# Mutating a nanobody against a Bacteroidota RING-type domain protein

The target was a RING-type domain-containing protein from Bacteroidota, possibly a single domain of it: MSQKFVECGQHGKQEMALICTHLAHSVSGDTPLGFHEHDEGDMGRPDAWCDQCNMVLDKAETEDELDEWFTSCDHKIVCVNCWDEVKIQNINTSDE

The binder started as this nanobody: EVQLQASGGGLVQAGGSLRLSCAASGSNFIVLYMAWYRQSPGKERELVAKSYRIGSIVADSVKGRFTISNDAAKNTVDLQMNSLKPEDTAVYYCNARVLIAYYGGNEKENVWGQGTQVTVSS

This is the structural model for those sequences.
Amino acid sequence: MSQKFVECGQHGKQEMALICTHLAHSVSGDTPLGFHEHDEGDMGRPDAWCDQCNMVLDKAETEDELDEWFTSCDHKIVCVNCWDEVKIQNINTSDE
Amino acid sequence: EVQLQASGGGLVQAGGSLRLSCAASGSNFIVLYMAWYRQSPGKERELVAKSYRIGSIVADSVKGRFTISNDAAKNTVDLQMNSLKPEDTAVYYCNARVLIAYYGGNEKENVWGQGTQVTVSS
Repeated sequence: MSQKFVECGQHGKQEMALICTHLAHSVSGDTPLGFHEHDEGDMGRPDAWCDQCNMVLDKAETEDELDEWFTSCDHKIVCVNCWDEVKIQNINTSDE
Repeated sequence: EVQLQASGGGLVQAGGSLRLSCAASGSNFIVLYMAWYRQSPGKERELVAKSYRIGSIVADSVKGRFTISNDAAKNTVDLQMNSLKPEDTAVYYCNARVLIAYYGGNEKENVWGQGTQVTVSS
């Protein structure tokens, strides 16, 4: 089974990871967005999404509501190193 | 390009069981969700079950009788159909939403498999 790779402008050829569009566009120094993980076991990093996307998922019970979550996330493929950076930037917003 | 291959349909008596399987193949893609739809003559295609990477939905009409399961590492989804009724007779279609990586970005694609006939005799 071939590994899944992406060409990252900052990190070169790396394994793929999935994050929501909000995390993908987050910047260092801005207010952290939150970071929620789900691991299917098929990739080197869990899937991840921000607090806003997680609130939509928590309320979803129907196909339309799950589709809304899916549409809002608008998942992006990033490299595993970008995934690590995004996590650092977006966790521990209010915990001490 | 991503392609879907479905299998498992056929003829079965009411009360029987069938298991449909669908596999996605291609290069440099991730499956976002996989689903089974069905269509009877003269009716619109309807969702039977859908499995995202997190969470799944089974249509009310088949709840308790049909179960969807996936294997993300193999890019497969299965539909276990138990306690089949004549009204379950339809062409069943596998569907997937995929994300494809290319240089400089990624692209979403919606892919459909060939239908497979399920016929439930009374």

The site combined strand residues Met16, Leu18, His38, Trp49 and Ile77 of the target with its helical residues Leu57, Leu66, Trp69 and Phe70. This largely hydrophobic surface came with many acidic side chains, including Glu40, Asp42, Asp47, Glu63, Asp67 and Asp74. The nanobody met it with all three CDR loops and a little framework.

All structures and binding effects described here were predicted by computation, and none was measured. Numbering is sequential along each chain and follows no antibody scheme. Each round mutated the current lead, meaning the best design so far, and was judged against it.

## Round 1: Phe29Asn

Phe29Asn, in CDR1, left predicted affinity about the same, and the starting design remained the lead. Both residues hydrogen-bonded to target Lys4 through their own backbone, which probably explains why such different side chains were tolerated. Binder Asn28 lost its packing against target Met16 at no evident cost.

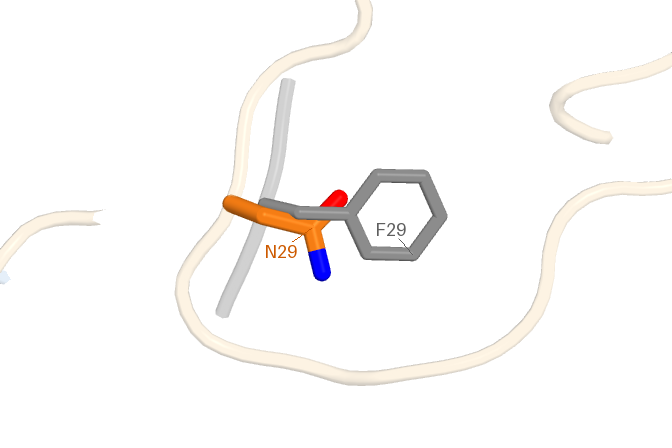
Phe29Asn, with the old side chain gray and the new one orange; target residues, blue in close-ups, are too distant to appear here. Only one of the repeated predictions is pictured each time, with dashes for its possible hydrogen bonds; the discussion ignores those that don't recur across predictions.

## Round 2: Ile54Val

Ile54Val, in CDR2, gave a predicted gain and became the current lead. Isoleucine had nestled against target His38, Trp49, Leu57 and Trp69, and valine kept the same partners. The contacts alone therefore did not explain the gain, though a branched side chain shorter by one carbon may have fitted this aromatic-rich patch with less strain.

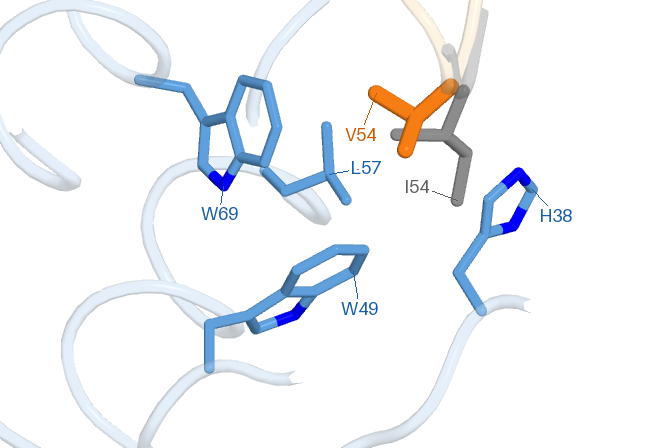
Ile54Val with target His38, Trp49, Leu57 and Trp69.

## Round 3: Asn106Gln

Asn106Gln, in CDR3, was expected to enhance affinity and was carried forward alongside Val54. Like asparagine, glutamine lay against target Ile77 and hydrogen-bonded to its backbone. Nearby, binder Lys108 gained a hydrogen bond to the backbone of target His75. The extra methylene may have let the amide keep its bond while the loop settled more comfortably.

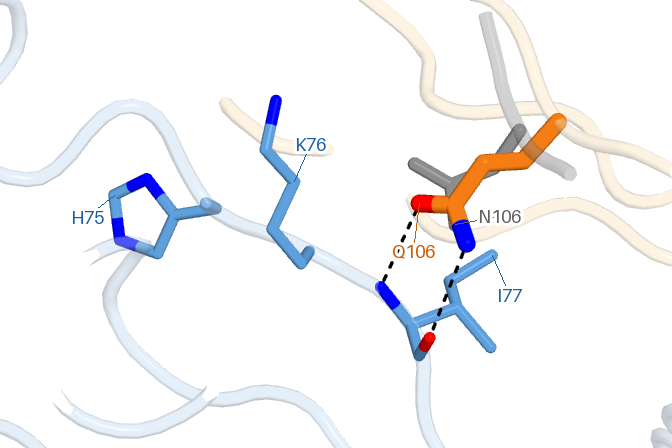
Asn106Gln with target His75, Lys76 and Ile77.

## Round 4: Asn110Asp

Asn110Asp, also in CDR3, made no appreciable difference to predicted affinity and was not kept. Neither residue had a stable contact with the target, so the added negative charge presumably had little to attract or repel there.

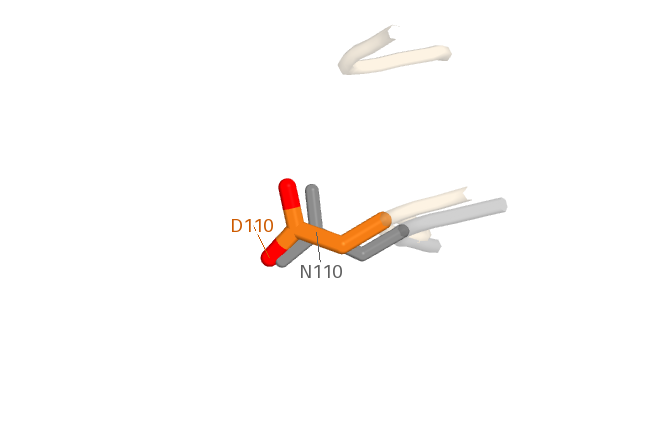
Asn110Asp, with no target residue near enough to draw.

## Round 5: Arg97Val

Predicted affinity held steady with the CDR3 mutation Arg97Val, leaving the lead unchanged. Arginine had rested against target Phe70, which the shorter valine only grazed. Binder Lys108 lost its bond to the target His75 backbone, but also its close approach to the like-charged target Lys76. Those effects may have offset each other, or each may have been small.

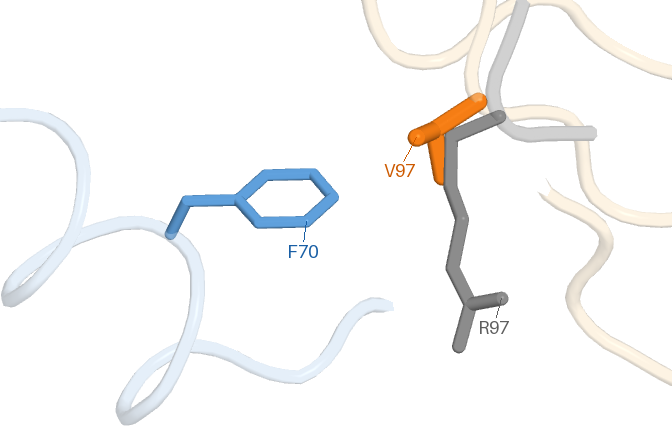
Arg97Val with target Phe70.

## Round 6: Tyr103Met

Tyr103Met, in CDR3, brought neither a predicted gain nor a loss and was set aside. Methionine leaned on target Glu7 as tyrosine had, suggesting that this contact needed neither the aromatic ring nor its hydroxyl.

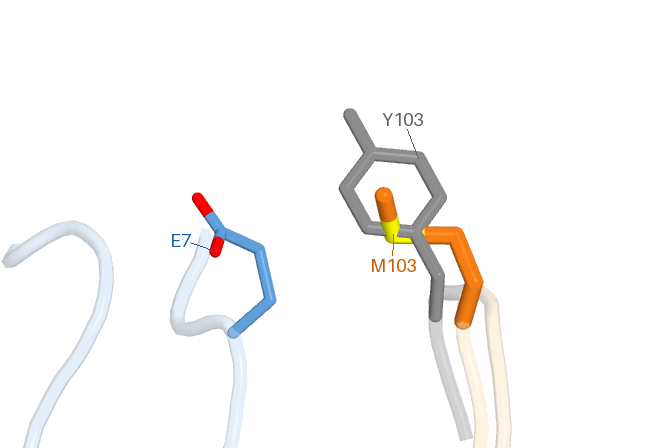
Tyr103Met with target Glu7.

## Round 7: Ile30Trp

Ile30Trp, in CDR1, caused a large predicted loss and was rejected. Isoleucine had sat among target Met16, Leu18, Met43 and Ile77. Tryptophan kept Met16 and Leu18 and reached Lys4, but gave up Met43 and Ile77.

The disturbance spread: binder Asn28 came off target Met16, and binder Arg53 and Ala72 both came off target Glu40. A new salt bridge from binder Lys50 to target Glu63 did not compensate. The indole was probably too bulky for this hydrophobic cluster and shifted the way the nanobody sat.

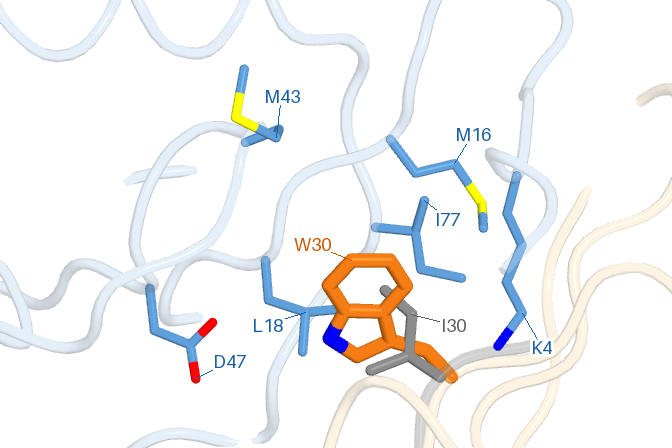
Ile30Trp with target Lys4, Met16, Leu18, Met43, Asp47 and Ile77.

## Round 8: Arg97Phe

Arg97Phe was predicted to be neutral, so the lead kept its CDR3 arginine. Phenylalanine preserved the contact with target Phe70, but pairing two aromatic rings apparently offered no more than the long arginine side chain already did.

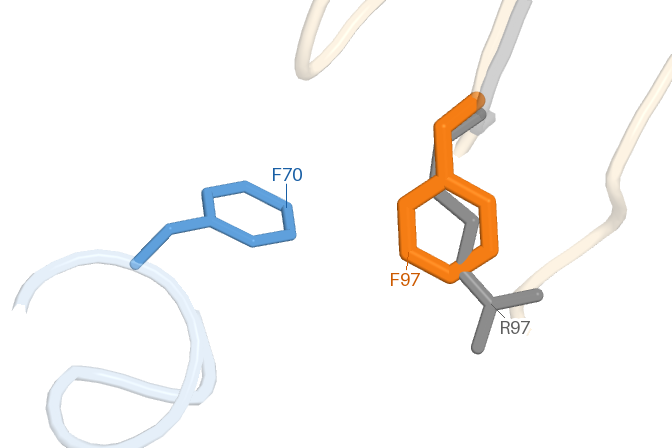
Arg97Phe with target Phe70.

## Round 9: Arg97Glu

Reversing the charge with Arg97Glu left expected affinity essentially unchanged, and the mutation was dropped. Glutamate still lay against target Phe70. As with valine, binder Lys108 lost both its bond to target His75 and its proximity to target Lys76. With basic, acidic, aromatic and small aliphatic residues faring alike, position 97 seemed to contribute little specificity.

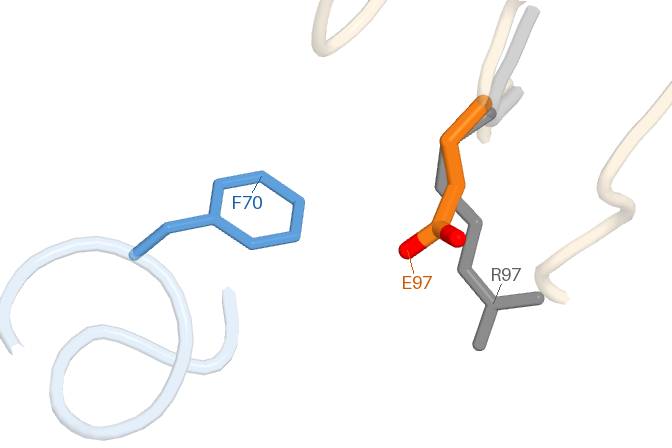
Arg97Glu with target Phe70.

## Round 10: Met34Phe

Met34Phe, in CDR1, had no clear effect on predicted affinity and was not adopted. Neither side chain engaged the target consistently, and the nanobody apparently accommodated one hydrophobic residue as readily as the other.

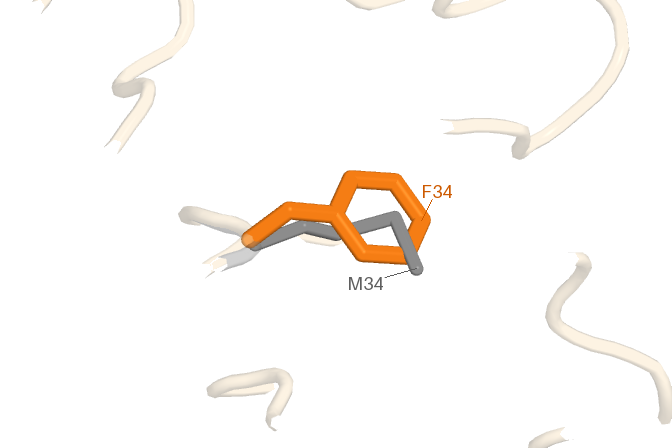
Met34Phe, with no target residue close enough to show.

## Round 11: Ser56Thr

With Ser56Thr, in CDR2, predicted affinity stayed level and the lead stood. Serine only brushed target Leu66, and the extra methyl group of threonine did not make that contact any more substantial.

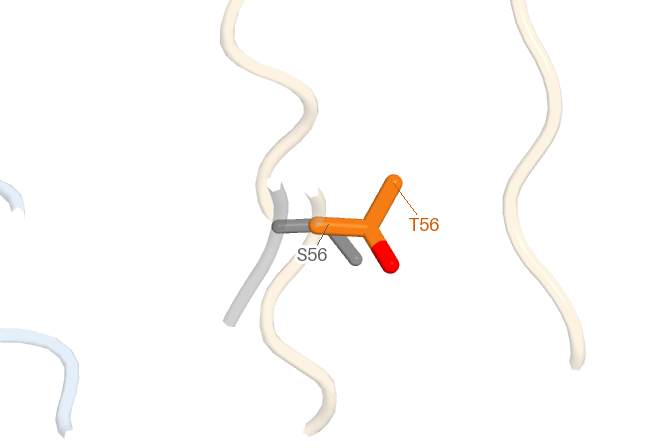
Ser56Thr, with no target residue within drawing distance.

## Round 12: Lys50Asn

Lys50Asn, in CDR2, was expected to neither enhance nor reduce affinity, and lysine stayed. Lys50 had formed a salt bridge with target Asp67 in the starting design, but hardly reached it in the current lead. Asparagine hydrogen-bonded to target Glu63 instead. Meanwhile binder Arg97 gained a salt bridge with target Asp67, and binder Lys108 lost its bond to target His75. The polar contacts seemed to rearrange into a roughly equivalent set.

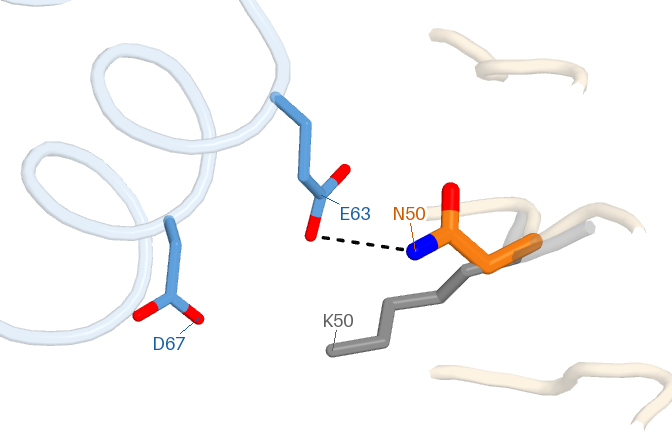
Lys50Asn with target Glu63 and Asp67.

## Round 13: Phe29Leu

Phe29Leu, in CDR1, produced no real change in predicted affinity and was not retained. The backbone hydrogen bond to target Lys4 survived, as it had with asparagine, again suggesting that the main chain did the work here. Binder Lys108 was no longer close to target Lys76, with no evident benefit.

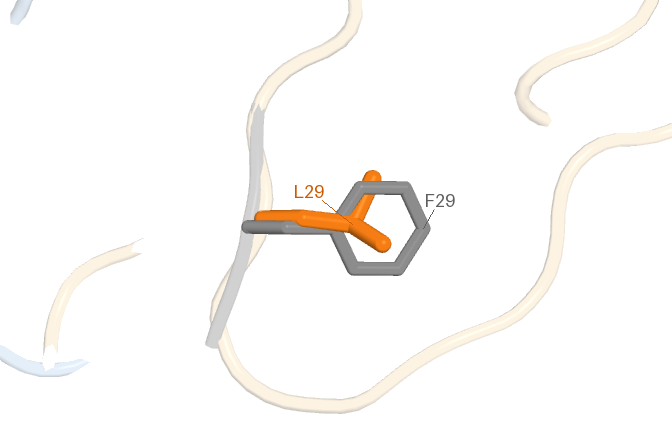
Phe29Leu, with no target residue near enough to appear.

## Round 14: Gly55Ala

Gly55Ala, in CDR2, yielded a predicted gain and joined Val54 and Gln106 in the current lead. Glycine had made only glancing contact with target Leu66, whereas alanine packed against it, and binder Ile57 ceased to. Binder Lys50 gained packing and a salt bridge with target Glu63, while binder Tyr52 switched its hydrogen bond from target Asp67 to Glu63.

The methyl group plausibly filled a small gap beside the leucine and reseated CDR2 along the helix. Alanine also restricts the backbone more than glycine does, which may have helped.

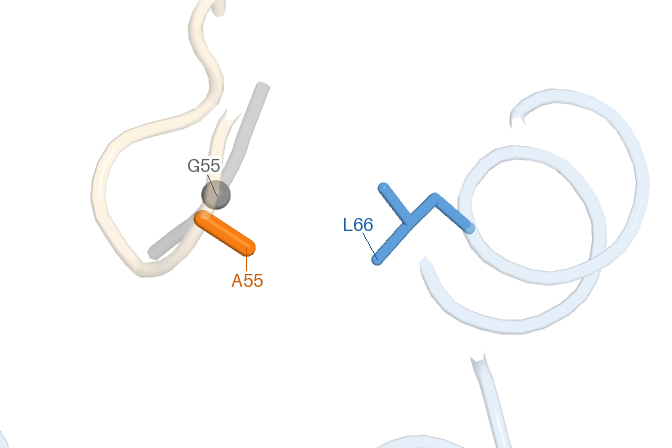
Gly55Ala with target Leu66.

## Round 15: Asn28Met

Asn28Met, in CDR1, was expected to reduce affinity and was discarded. In the current lead, asparagine hydrogen-bonded to the backbone of target Phe5 and touched Met16. Methionine packed against both but lost the bond. Farther away, binder Tyr52 lost its bond to target Glu63, and binder Lys50 gained a salt bridge with target Asp67. The strand backbone was probably better served by an amide partner than by added hydrophobic contact, although the CDR2 changes may also have contributed.

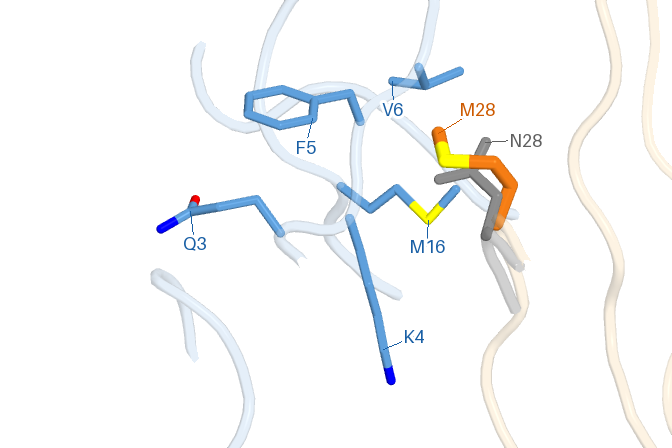
Asn28Met with target Gln3, Lys4, Phe5, Val6 and Met16.

## Round 16: Lys108Glu

Lys108Glu, in CDR3, led to a predicted loss, and the lead kept lysine. Despite sitting near target Lys76, that lysine had formed a salt bridge with target Asp74 and a hydrogen bond to the His75 backbone. Glutamate made neither and merely skimmed target Phe70.

Binder Leu99 also came off target Lys76, and binder Tyr52 moved its bond from target Glu63 back to Asp67. New links from binder Lys50 to target Asp67 and from binder Gln106 to the target His75 backbone did not make up the difference. Losing the Asp74 salt bridge was a likely cause, since the Lys108 bond to His75 had disappeared in earlier rounds without a net penalty.

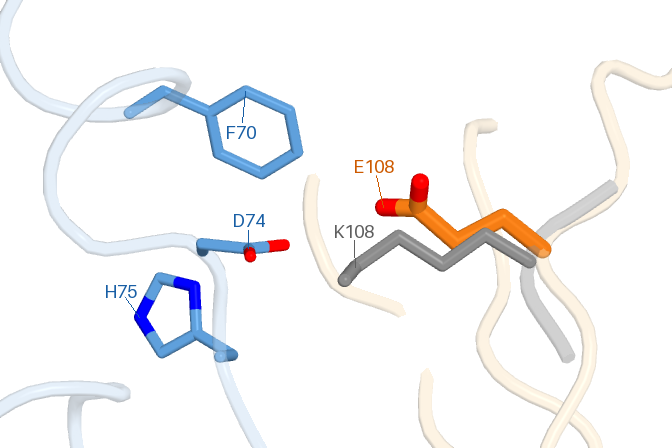
Lys108Glu with target Phe70, Asp74 and His75.

## The design with Ile54Val, Gly55Ala and Asn106Gln

The best design carried these three mutations and showed a large predicted gain over the start, with a confidently modelled interface.

Its sequence was: EVQLQASGGGLVQAGGSLRLSCAASGSNFIVLYMAWYRQSPGKERELVAKSYRVASIVADSVKGRFTISNDAAKNTVDLQMNSLKPEDTAVYYCNARVLIAYYGGQEKENVWGQGTQVTVSS

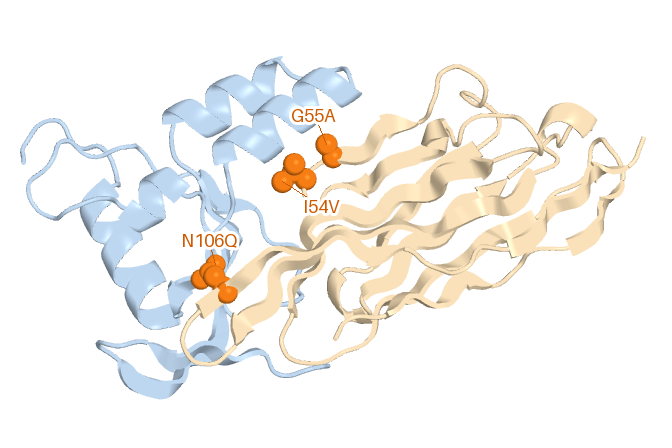
The whole final complex, with the target pale blue, the binder pale orange, and the side chains of binder Val54, Ala55 and Gln106 as orange spheres.

## What this target wants from a binder

The predictions favored compact hydrophobic side chains on the target's nonpolar patches: Ile30 against target Met16, Leu18, Met43 and Ile77, Val54 against target His38, Trp49, Leu57 and Trp69, and Ala55 against target Leu66. Around these, they favored amides able to bond to the target backbone, Asn28 at Phe5 and Gln106 at Ile77, and a positive charge at binder position 108 facing target Asp74.

Binder Arg53 formed salt bridges with target Asp42 and Asp47, and binder Leu32, Tyr33 and Tyr52 covered target Phe70. These looked central in the models, but no mutation tested them. Binder positions 29, 34, 50, 56, 97, 103 and 110 accepted the substitutions tried without benefit.

The predictions argued against a bulky aromatic at binder position 30, a hydrophobic replacement for the amide at 28, and an acid at 108. They favored fine adjustments of fit, as each predicted gain came from adding or removing a single carbon.